The target is a Copia-like N-terminal domain protein from Acereae, the maple tribe, and the sequence here may cover just one domain. The site is a largely helical surface where oily side chains sit among serines and lysines.

Target sequence: MANNQSNNSSTTQSPNASSSSTKAMDFSSLAKTLSLNLTLKLDHTNYIYWKTQVLTAIEALDLEGFITGEKTPPPKLITVETGDTTEQQENPDFLNFKKSDKLLMSWIFSTLTPSVLGQVTNSKSSFKVWSKIERTYA

The starting design is a 92-residue minibinder: SESKIPKDVIKYILDTLEELAEDVKEEIKKNPNNEIYYDELFFILVLKIQFKYELSQGGGGGGYPSSFKYINFSGLDEDSIEEYIKILKDEI

The predicted pose of the binder on its target:
């Protein structure tokens, strides 16, 4: 408990509750937001209203870095040398980033009308989806 | 005139969510005490239900898949969400 690897540090959240749930916390609140917003989706007439509601939810969950580009993806693969050969291994940090990004991207999709959704499903990240929406409607 | 969501777009989203759900289930098998994975699985379930509902109402037209039931979103509340999480923990 006097170990500085614990939550007592201002930079480290190592205890089982904080380190395992920090980035994906409160999915129940996000799911509830989906239920309440089933009838209000982005179309060509309501961008400012849509953005206010959706951005507020994203910021409340500390997910803004995914849509601003501030949170950059880690390397996809880690290279390990074995004698004269190199081996590629999946980076766990990239896998966690990808999962969080896909969850957020899928949630953003659920807030879009059919015509808007058709414009953005070729984008492969929340950053690209959000950027496309802003370029189209801002 | 407003268009409906194309079936291939909805199928792409549902396939992505299914892939994510399978990944989370594998993590649960490795770390069954980690509560975050059950929250993630529930979130994926809610999204899948929403997109299956969209498919039944506008994306694909008529038929209700005989192997699926769609949940009415208008009654989803915090007690129901927690009940689904408990069921998921018991299933895994």
């Amino acid at each position: 408990m006097a170990n500085n690897q614990s939550n007592n540090s201002s930079t480290t959240q190592s205890p089982n509750a904080s380190s395992s749930s920090t980035k994906a916390m409160d999915f129940s609140s996000l799911a509830k937001t989906l239920s309440l917003n089933l009838t209000l989706k982005l179309d060509h007439t309501n961008y400012i209203y849509w953005k206010t509601q959706v951005l507020t939810a994203i910021e409340a969950l500390d997910l803004e870095g995914f849509i601003t580009g501030e949170k950059t993806p880690p390397p996809k693969l880690i290279t390990v040398e074995t004698g004269d050969t190199t081996e590629q291994q999946e980076n766990p940090d990239f896998l966690n980033f990808k999962k969080s990004d896909k969850l957020l991207m899928s949630w953003i999709f659920s807030t879009l009308t059919p015509s808007v959704l058709g414009q953005v499903t070729n984008s492969k990240s929340s950053f690209k989806v959000w950027s496309k929406i802003e370029r189209t409607y801002a | 005139s407003e268009s409906k969501i194309p079936k291939d777009v909805i199928k792409y989203i549902l396939d992505t969510l299914e892939e994510l759900a399978e990944d989370v289930k594998e993590e649960i098998k490795k770390n069954p005490n980690n509560e975050i994975y059950y929250d993630e699985l529930f979130f994926i379930l809610v999204l899948k239900i929403q997109f299956k509902y969209e498919l039944s109402q506008g994306g694909g037209g008529g038929g209700y898949p005989s192997s699926f039931k769609y949940i009415n979103f208008s009654g989803l509340d915090e007690d129901s969400i927690e009940e689904y999480i408990k069921i998921l923990k018991d299933e895994i």

It meets the target mainly through its first two helices. Each step mutates the running best and is compared with it. All structures and binding effects here are computed, not measured.

We begin with Glu54→Asp, in the binder's second helix, where the glutamate forms a salt bridge with the target's Lys41. According to the structural model, the mutation leaves binding about the same, so Glu54 stays. The shorter aspartate has no lasting contact, while the binder's Phe73 settles against the target's Lys32. The bridge appears dispensable.

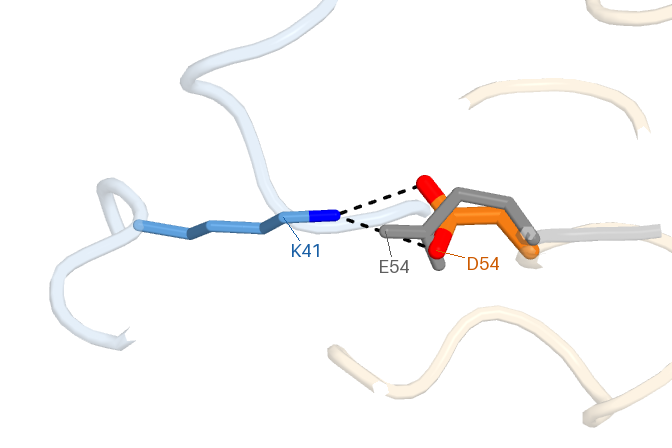
Glu54→Asp beside the target's Lys41, with the old side chain gray, the new one orange and target residues blue. Dashes in these pictures mark polar contacts in a single prediction; some don't hold up in repeat predictions, and the text doesn't count them.

Next is Phe43→Tyr + Phe51→Leu + Phe73→Leu. In the second helix, Phe43 nestles among the target's Phe27, Leu30, Leu103 and Trp107, and Phe51 lies on its Phe109 and Ser110. Phe73, in a loop, grazes the target's Ser35. Basically, the trio pushes predicted binding downward and is dropped. The model finds no convincing placement for this variant. A hydroxyl in an oily pocket or the loss of the ring at 51 could be responsible.

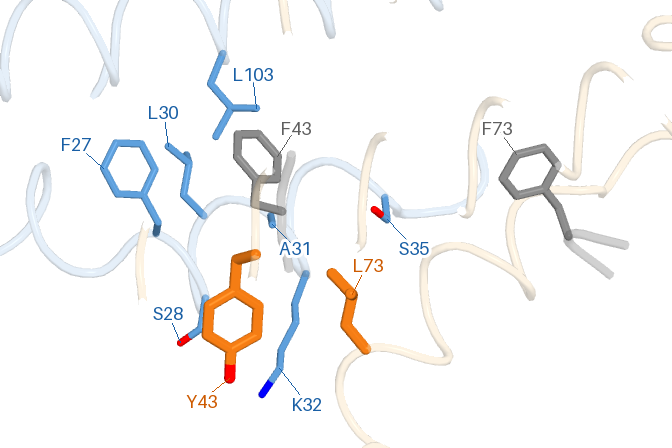
Phe43→Tyr and Phe73→Leu with the target's Phe27, Leu30, Ala31, Lys32, Ser35 and Leu103.

Ile5→Lys + Phe43→Asn + Val46→Thr revisits that pocket. It also changes first-helix Ile5, which touches the target's Pro114 and Leu117, and second-helix Val46, which touches its Ala31. In this variant, predicted recognition of the target is poorer than in the running best, and it is discarded. Its position on the target is uncertain. All three mutations make a greasy contact more polar, so the blame may be shared.

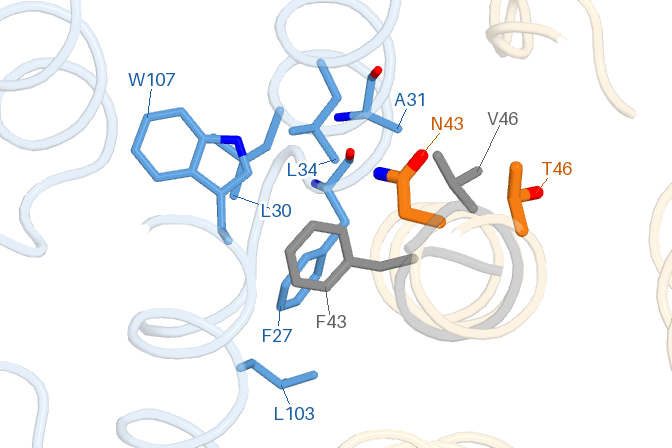
Phe43→Asn and Val46→Thr with the target's Phe27, Leu30, Ala31, Leu34, Leu103 and Trp107.

Now comes Leu17→Asn + Glu54→Gln + Ile81→Thr. Besides the bridge to Lys41, this involves first-helix Leu17, which brushes the target's Ser106, and fourth-helix Ile81, which skims its Ser28 and Lys32. The computed verdict is probably a worse binder, so nothing is kept. No reliable complex emerges. Since the bridge seemed expendable earlier, Leu17 and Ile81 may matter for holding the binder's own fold together.

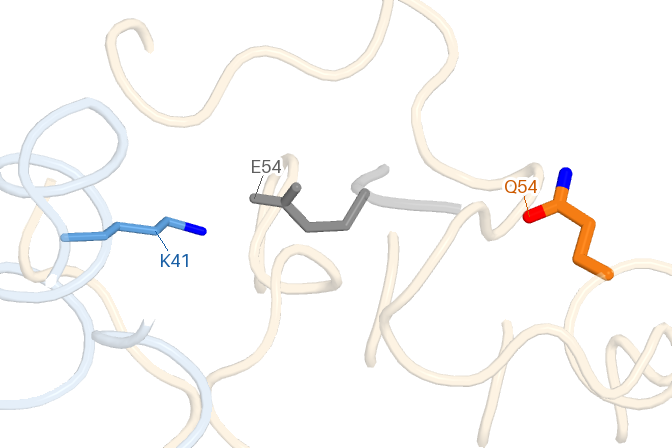
Glu54→Gln beside the target's Lys41.

Val9→Ala trims a first-helix side chain resting on the target's Leu117 and Thr121. The predicted affinity exceeds that of the running best, and Ala9 is carried forward. Alanine keeps the Thr121 contact. Nearby, the binder's Pro6 gains the target's Pro114 and Gly118, while Ile5 lets go of Leu117. A smaller, helix-friendly residue plausibly lets this end of the helix seat itself better.

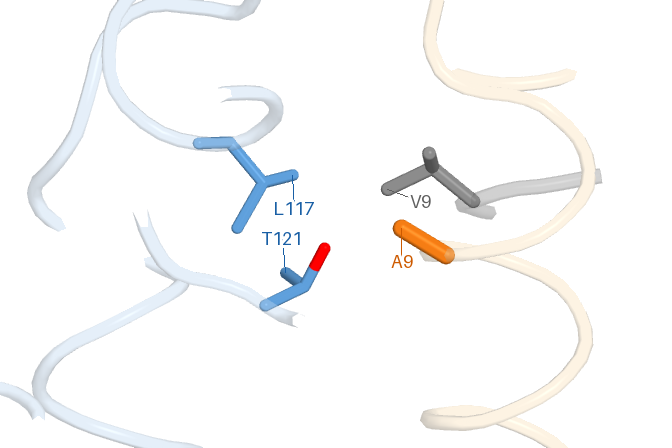
Val9→Ala with the target's Leu117 and Thr121.

The next step is Thr16→Ile + Glu40→Lys + Glu78→Val. First-helix Thr16 leans on the target's Lys102, second-helix Glu40 pairs with its Lys99, and fourth-helix Glu78 just reaches its Lys32. According to the structural model, the combination sharply decreases binding, and it is set aside. The variant cannot be placed with confidence. Charge reversal at 40 is the natural suspect, since it sets lysine against lysine, but it is not tested alone.

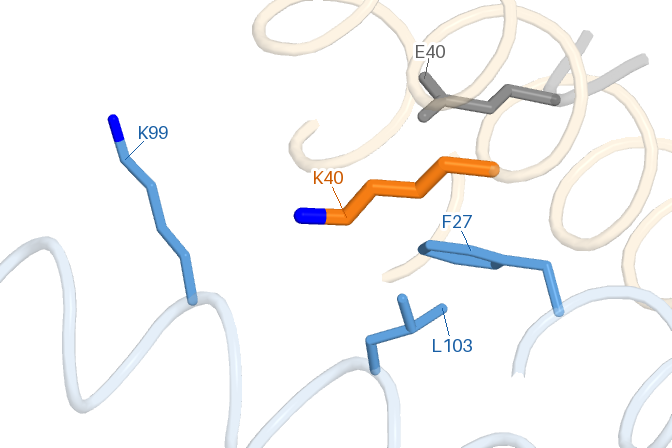
Glu40→Lys with the target's Phe27, Lys99 and Leu103.

In Tyr12→Ile + Ile36→Leu + Ile44→Leu, first-helix Tyr12 starts out against the target's Lys124. On the second helix, Ile36 has no stable partner at this stage, and Ile44 meets the target's Leu103. Basically, these mutations push predicted binding far downward, and none is retained. There is no trustworthy arrangement to inspect, and the old contacts do not explain so large a drop.

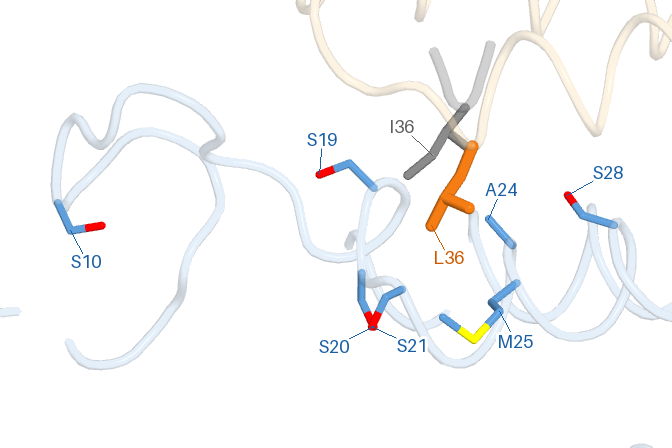
Ile36→Leu with the target's Ser20, Ser21, Ala24, Met25 and Ser28.

Leu17→Ala + Glu40→Ile + Leu47→Arg changes the light touch on Ser106 and the bridge to Lys99. It also replaces Leu47, which sits mid-interface on the second helix against the target's Leu34, Ser106 and Trp107. Modelled recognition is much poorer than in the running best, which stands. The binding geometry is unresolved. Burying arginine's charge is likely costly, and losing the acid at 40 may add to that.

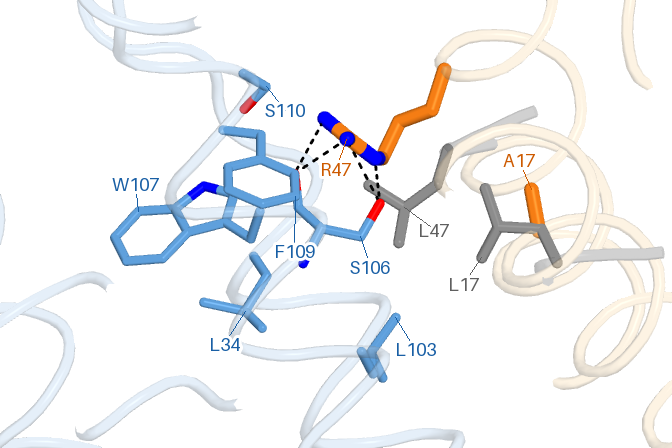
Leu47→Arg and Leu17→Ala with the target's Leu34, Leu103, Ser106, Trp107, Phe109 and Ser110.

Phe73→Gln alters only the loop residue that grazes the target's Ser35. The prediction reads as probably a neutral change, and Phe73 remains. Glutamine finds no regular partner, suggesting that the ring contributes little in this design.

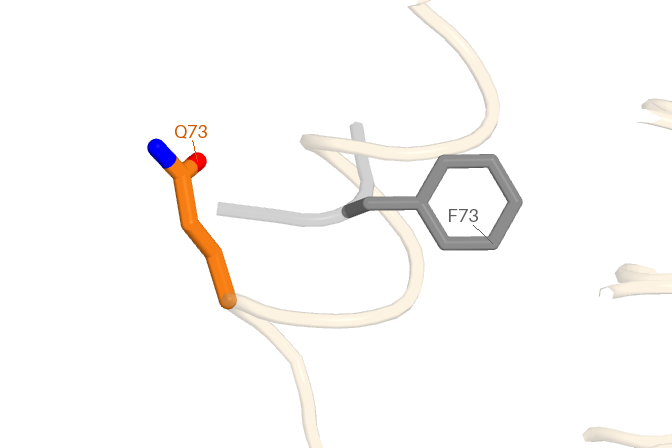
Phe73→Gln, with no target residue near enough to be drawn.

Pro6→Ile + Thr16→Ile returns to the first helix, where Pro6 touches the target's Pro114, Leu117 and Gly118, and Thr16 its Lys102. The computed affinity exceeds that of the running best, so both are adopted. Ile6 holds Pro114, the binder's Ile5 picks up Gly118, and Ile16 stays on Lys102. Isoleucine may suit the lysine's hydrocarbon stem, though either mutation could supply the gain. Ile16 now looks an unlikely cause of the earlier drop alongside Lys40 and Val78.

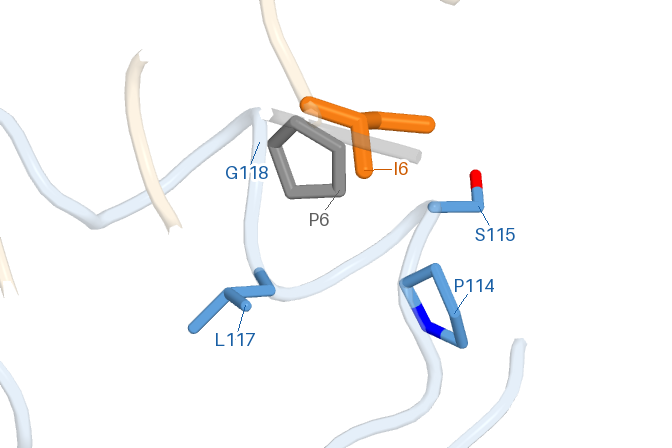
Pro6→Ile with the target's Pro114, Ser115, Leu117 and Gly118.

Ile16→Met + Asp23→Ser + Val24→Thr stays on that helix. Ile16 rests on Lys102, while Asp23 and Val24 make no persistent contact. According to the structural model, the set increases binding, and it becomes the running best. Met16 reaches the target's Met105 and Phe109 as well as Lys102, and Ser23 and Thr24 both hydrogen-bond to its Lys99. The binder's Glu40 gains Leu103 and its Phe43 gains Leu34, while Glu54 trades the Lys41 bridge for contact with Pro114. Both the wider packing and the hydroxyls around Lys99 could be helping.

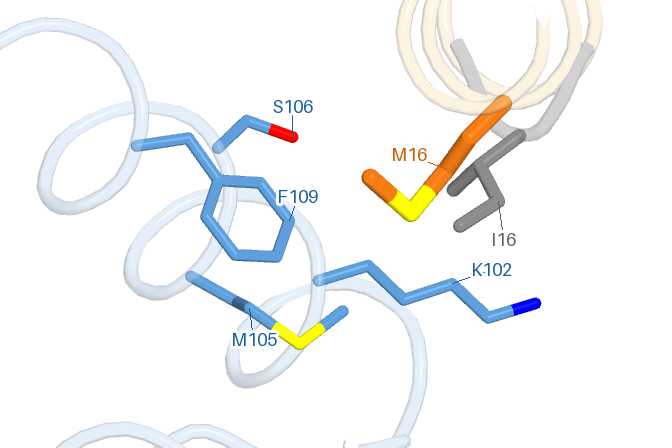
Ile16→Met with the target's Lys102, Met105, Ser106 and Phe109.

Ile36→Ala shortens a second-helix residue that now lies against the target's Ser28. Basically, it moves predicted binding nowhere, and Ile36 stays. Alanine only brushes the target's Ala24. Elsewhere, the binder's Glu54 swings from Pro114 back to Lys41, and its Tyr64 leaves that lysine. These look like interchangeable edge contacts.

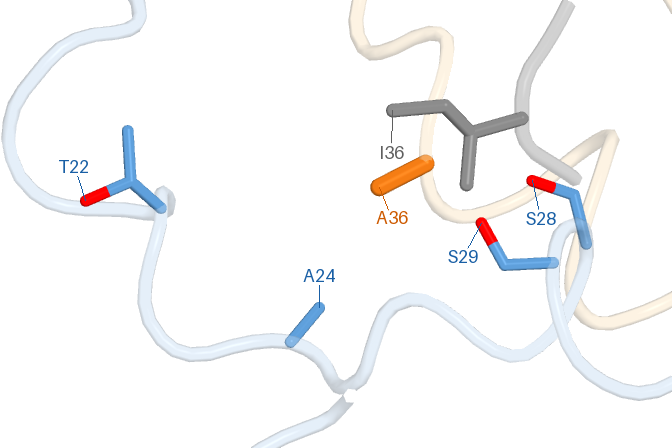
Ile36→Ala with the target's Thr22, Ala24, Ser28 and Ser29.

Then comes Glu2→Phe + Leu20→Asp + Leu47→Lys. On the first helix, Glu2 skims the target's Ser115 and Leu20 presses on its Lys102, while Leu47 covers its Ser106. Predicted recognition is far poorer than in the running best, and the variant is dropped. The model cannot settle on a binding mode. Two leucines become charged residues, which probably pay heavily for leaving water.

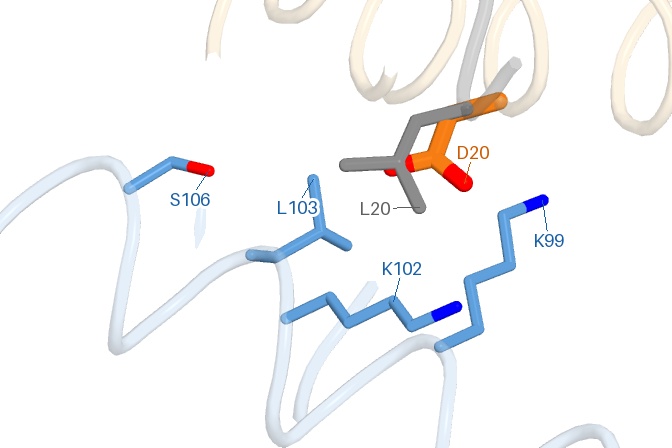
Leu20→Asp with the target's Lys99, Lys102, Leu103 and Ser106.

Glu2→Arg + Leu47→Ala changes the residues facing Ser115 and Ser106 again. The computed verdict is probably a much worse binder, so neither is kept. Again no dependable complex forms in the model. Alanine adds no charge at 47 but would leave a gap, hinting that leucine's bulk matters too. Position 2 could also contribute.

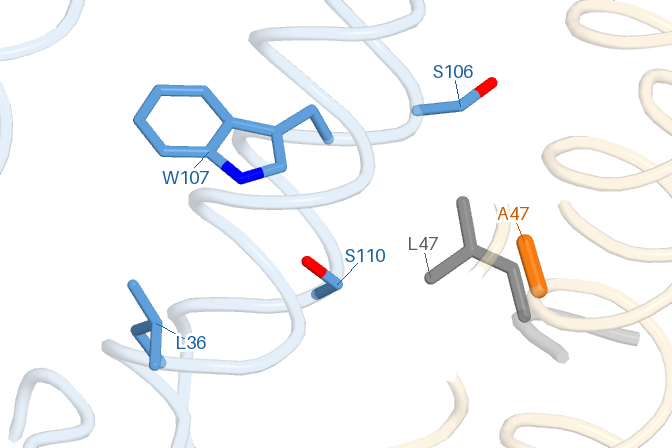
Leu47→Ala with the target's Leu36, Ser106, Trp107 and Ser110.

Leu20→Thr + Tyr64→Ala replaces the leucine on the target's Lys102 and a loop tyrosine on its Lys41. The expected affinity roughly equals that of the running best, which is unchanged. Thr20 touches the target's Lys99 and Leu103, and Ala64 is disengaged. The binder's Met16 loses Phe109, Ser23 its hydrogen bond and Glu54 its Pro114 contact. None of these seems essential, and position 20 apparently accepts a small, uncharged polar residue.

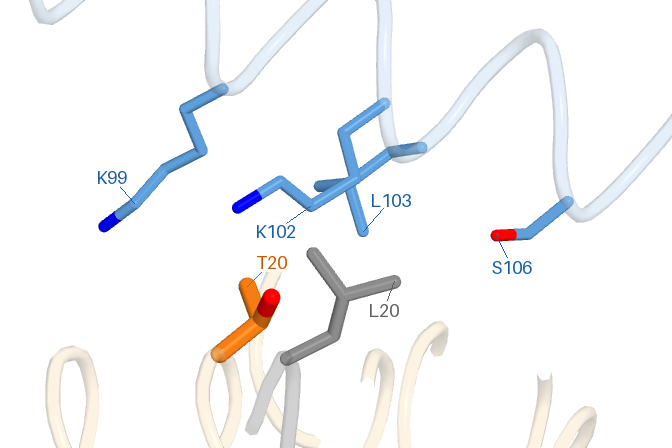
Leu20→Thr with the target's Lys99, Lys102, Leu103 and Ser106.

In Ile13→Val + Met16→Ile + Asp77→Thr, first-helix Ile13 starts on the target's Phe109, Leu117 and Thr121, and Met16 on its Lys102, Met105 and Phe109. Asp77, in a loop, has no regular partner. According to the structural model, the combination increases binding, and it is kept. Val13 retains Phe109 and Leu117, Ile16 only grazes Met105 and Ser106, and Thr77 stays clear of the target. The binder's Ala9 gains Leu117 and Phe73 gains Ala31, while Phe43 loses Leu34 and Tyr64 loses Lys41. Shorter side chains may let the helix settle closer, but the contacts give no clear explanation.

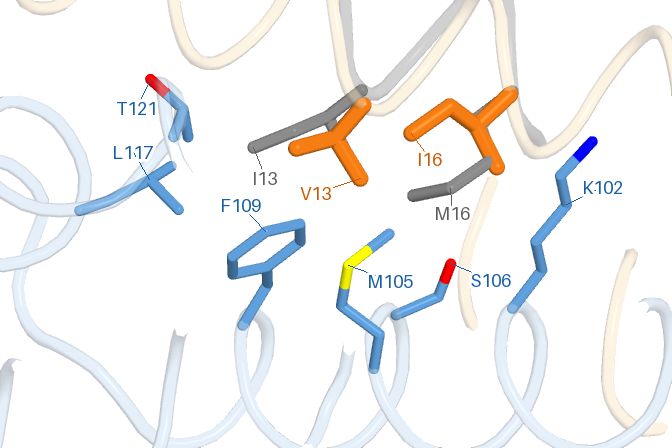
Ile13→Val and Met16→Ile with the target's Lys102, Met105, Ser106, Phe109, Leu117 and Thr121.

That variant is the best overall, with a confidently modelled interface and far better predicted binding than the start. It carries Pro6→Ile + Val9→Ala + Ile13→Val + Thr16→Ile + Asp23→Ser + Val24→Thr + Asp77→Thr.

Final sequence: SESKIIKDAIKYVLDILEELAESTKEEIKKNPNNEIYYDELFFILVLKIQFKYELSQGGGGGGYPSSFKYINFSGLTEDSIEEYIKILKDEI

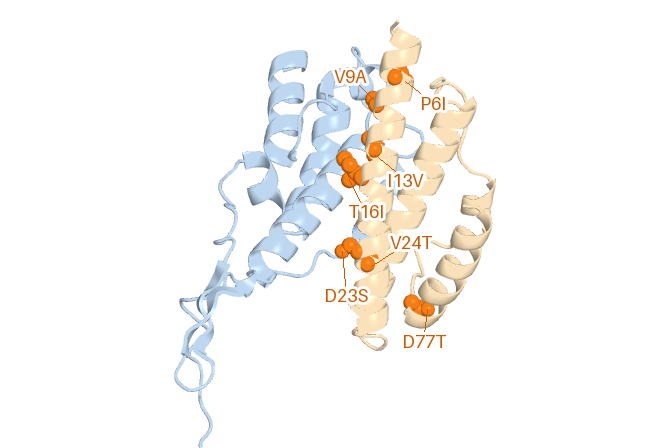
The final complex, target pale blue and binder pale orange, with side chains that differ from the start as orange spheres.

The predictions favor a binder with a hydrophobic second-helix face: Phe43 in the pocket formed by the target's Phe27, Leu30, Leu103 and Trp107, Ile44 on Leu103, Leu47 on Leu34 and Ser106, and Phe51 on Phe109. On the first helix, they favor compact nonpolar residues at 9 and 13 against the target's Leu117, with alanine at 9 the only gain traced to a single mutation. Hydrophobic residues at 6 and 16 also accompany improvements. The target's Lys99 appears to want an acid at 40 and hydroxyls at 23 and 24. Positions 36, 54, 64 and 73 look more forgiving. The changes to avoid, judging from combined mutations, are polar groups at 43, charge or lost bulk at 47, aspartate at 20 and removal of the acid at 40.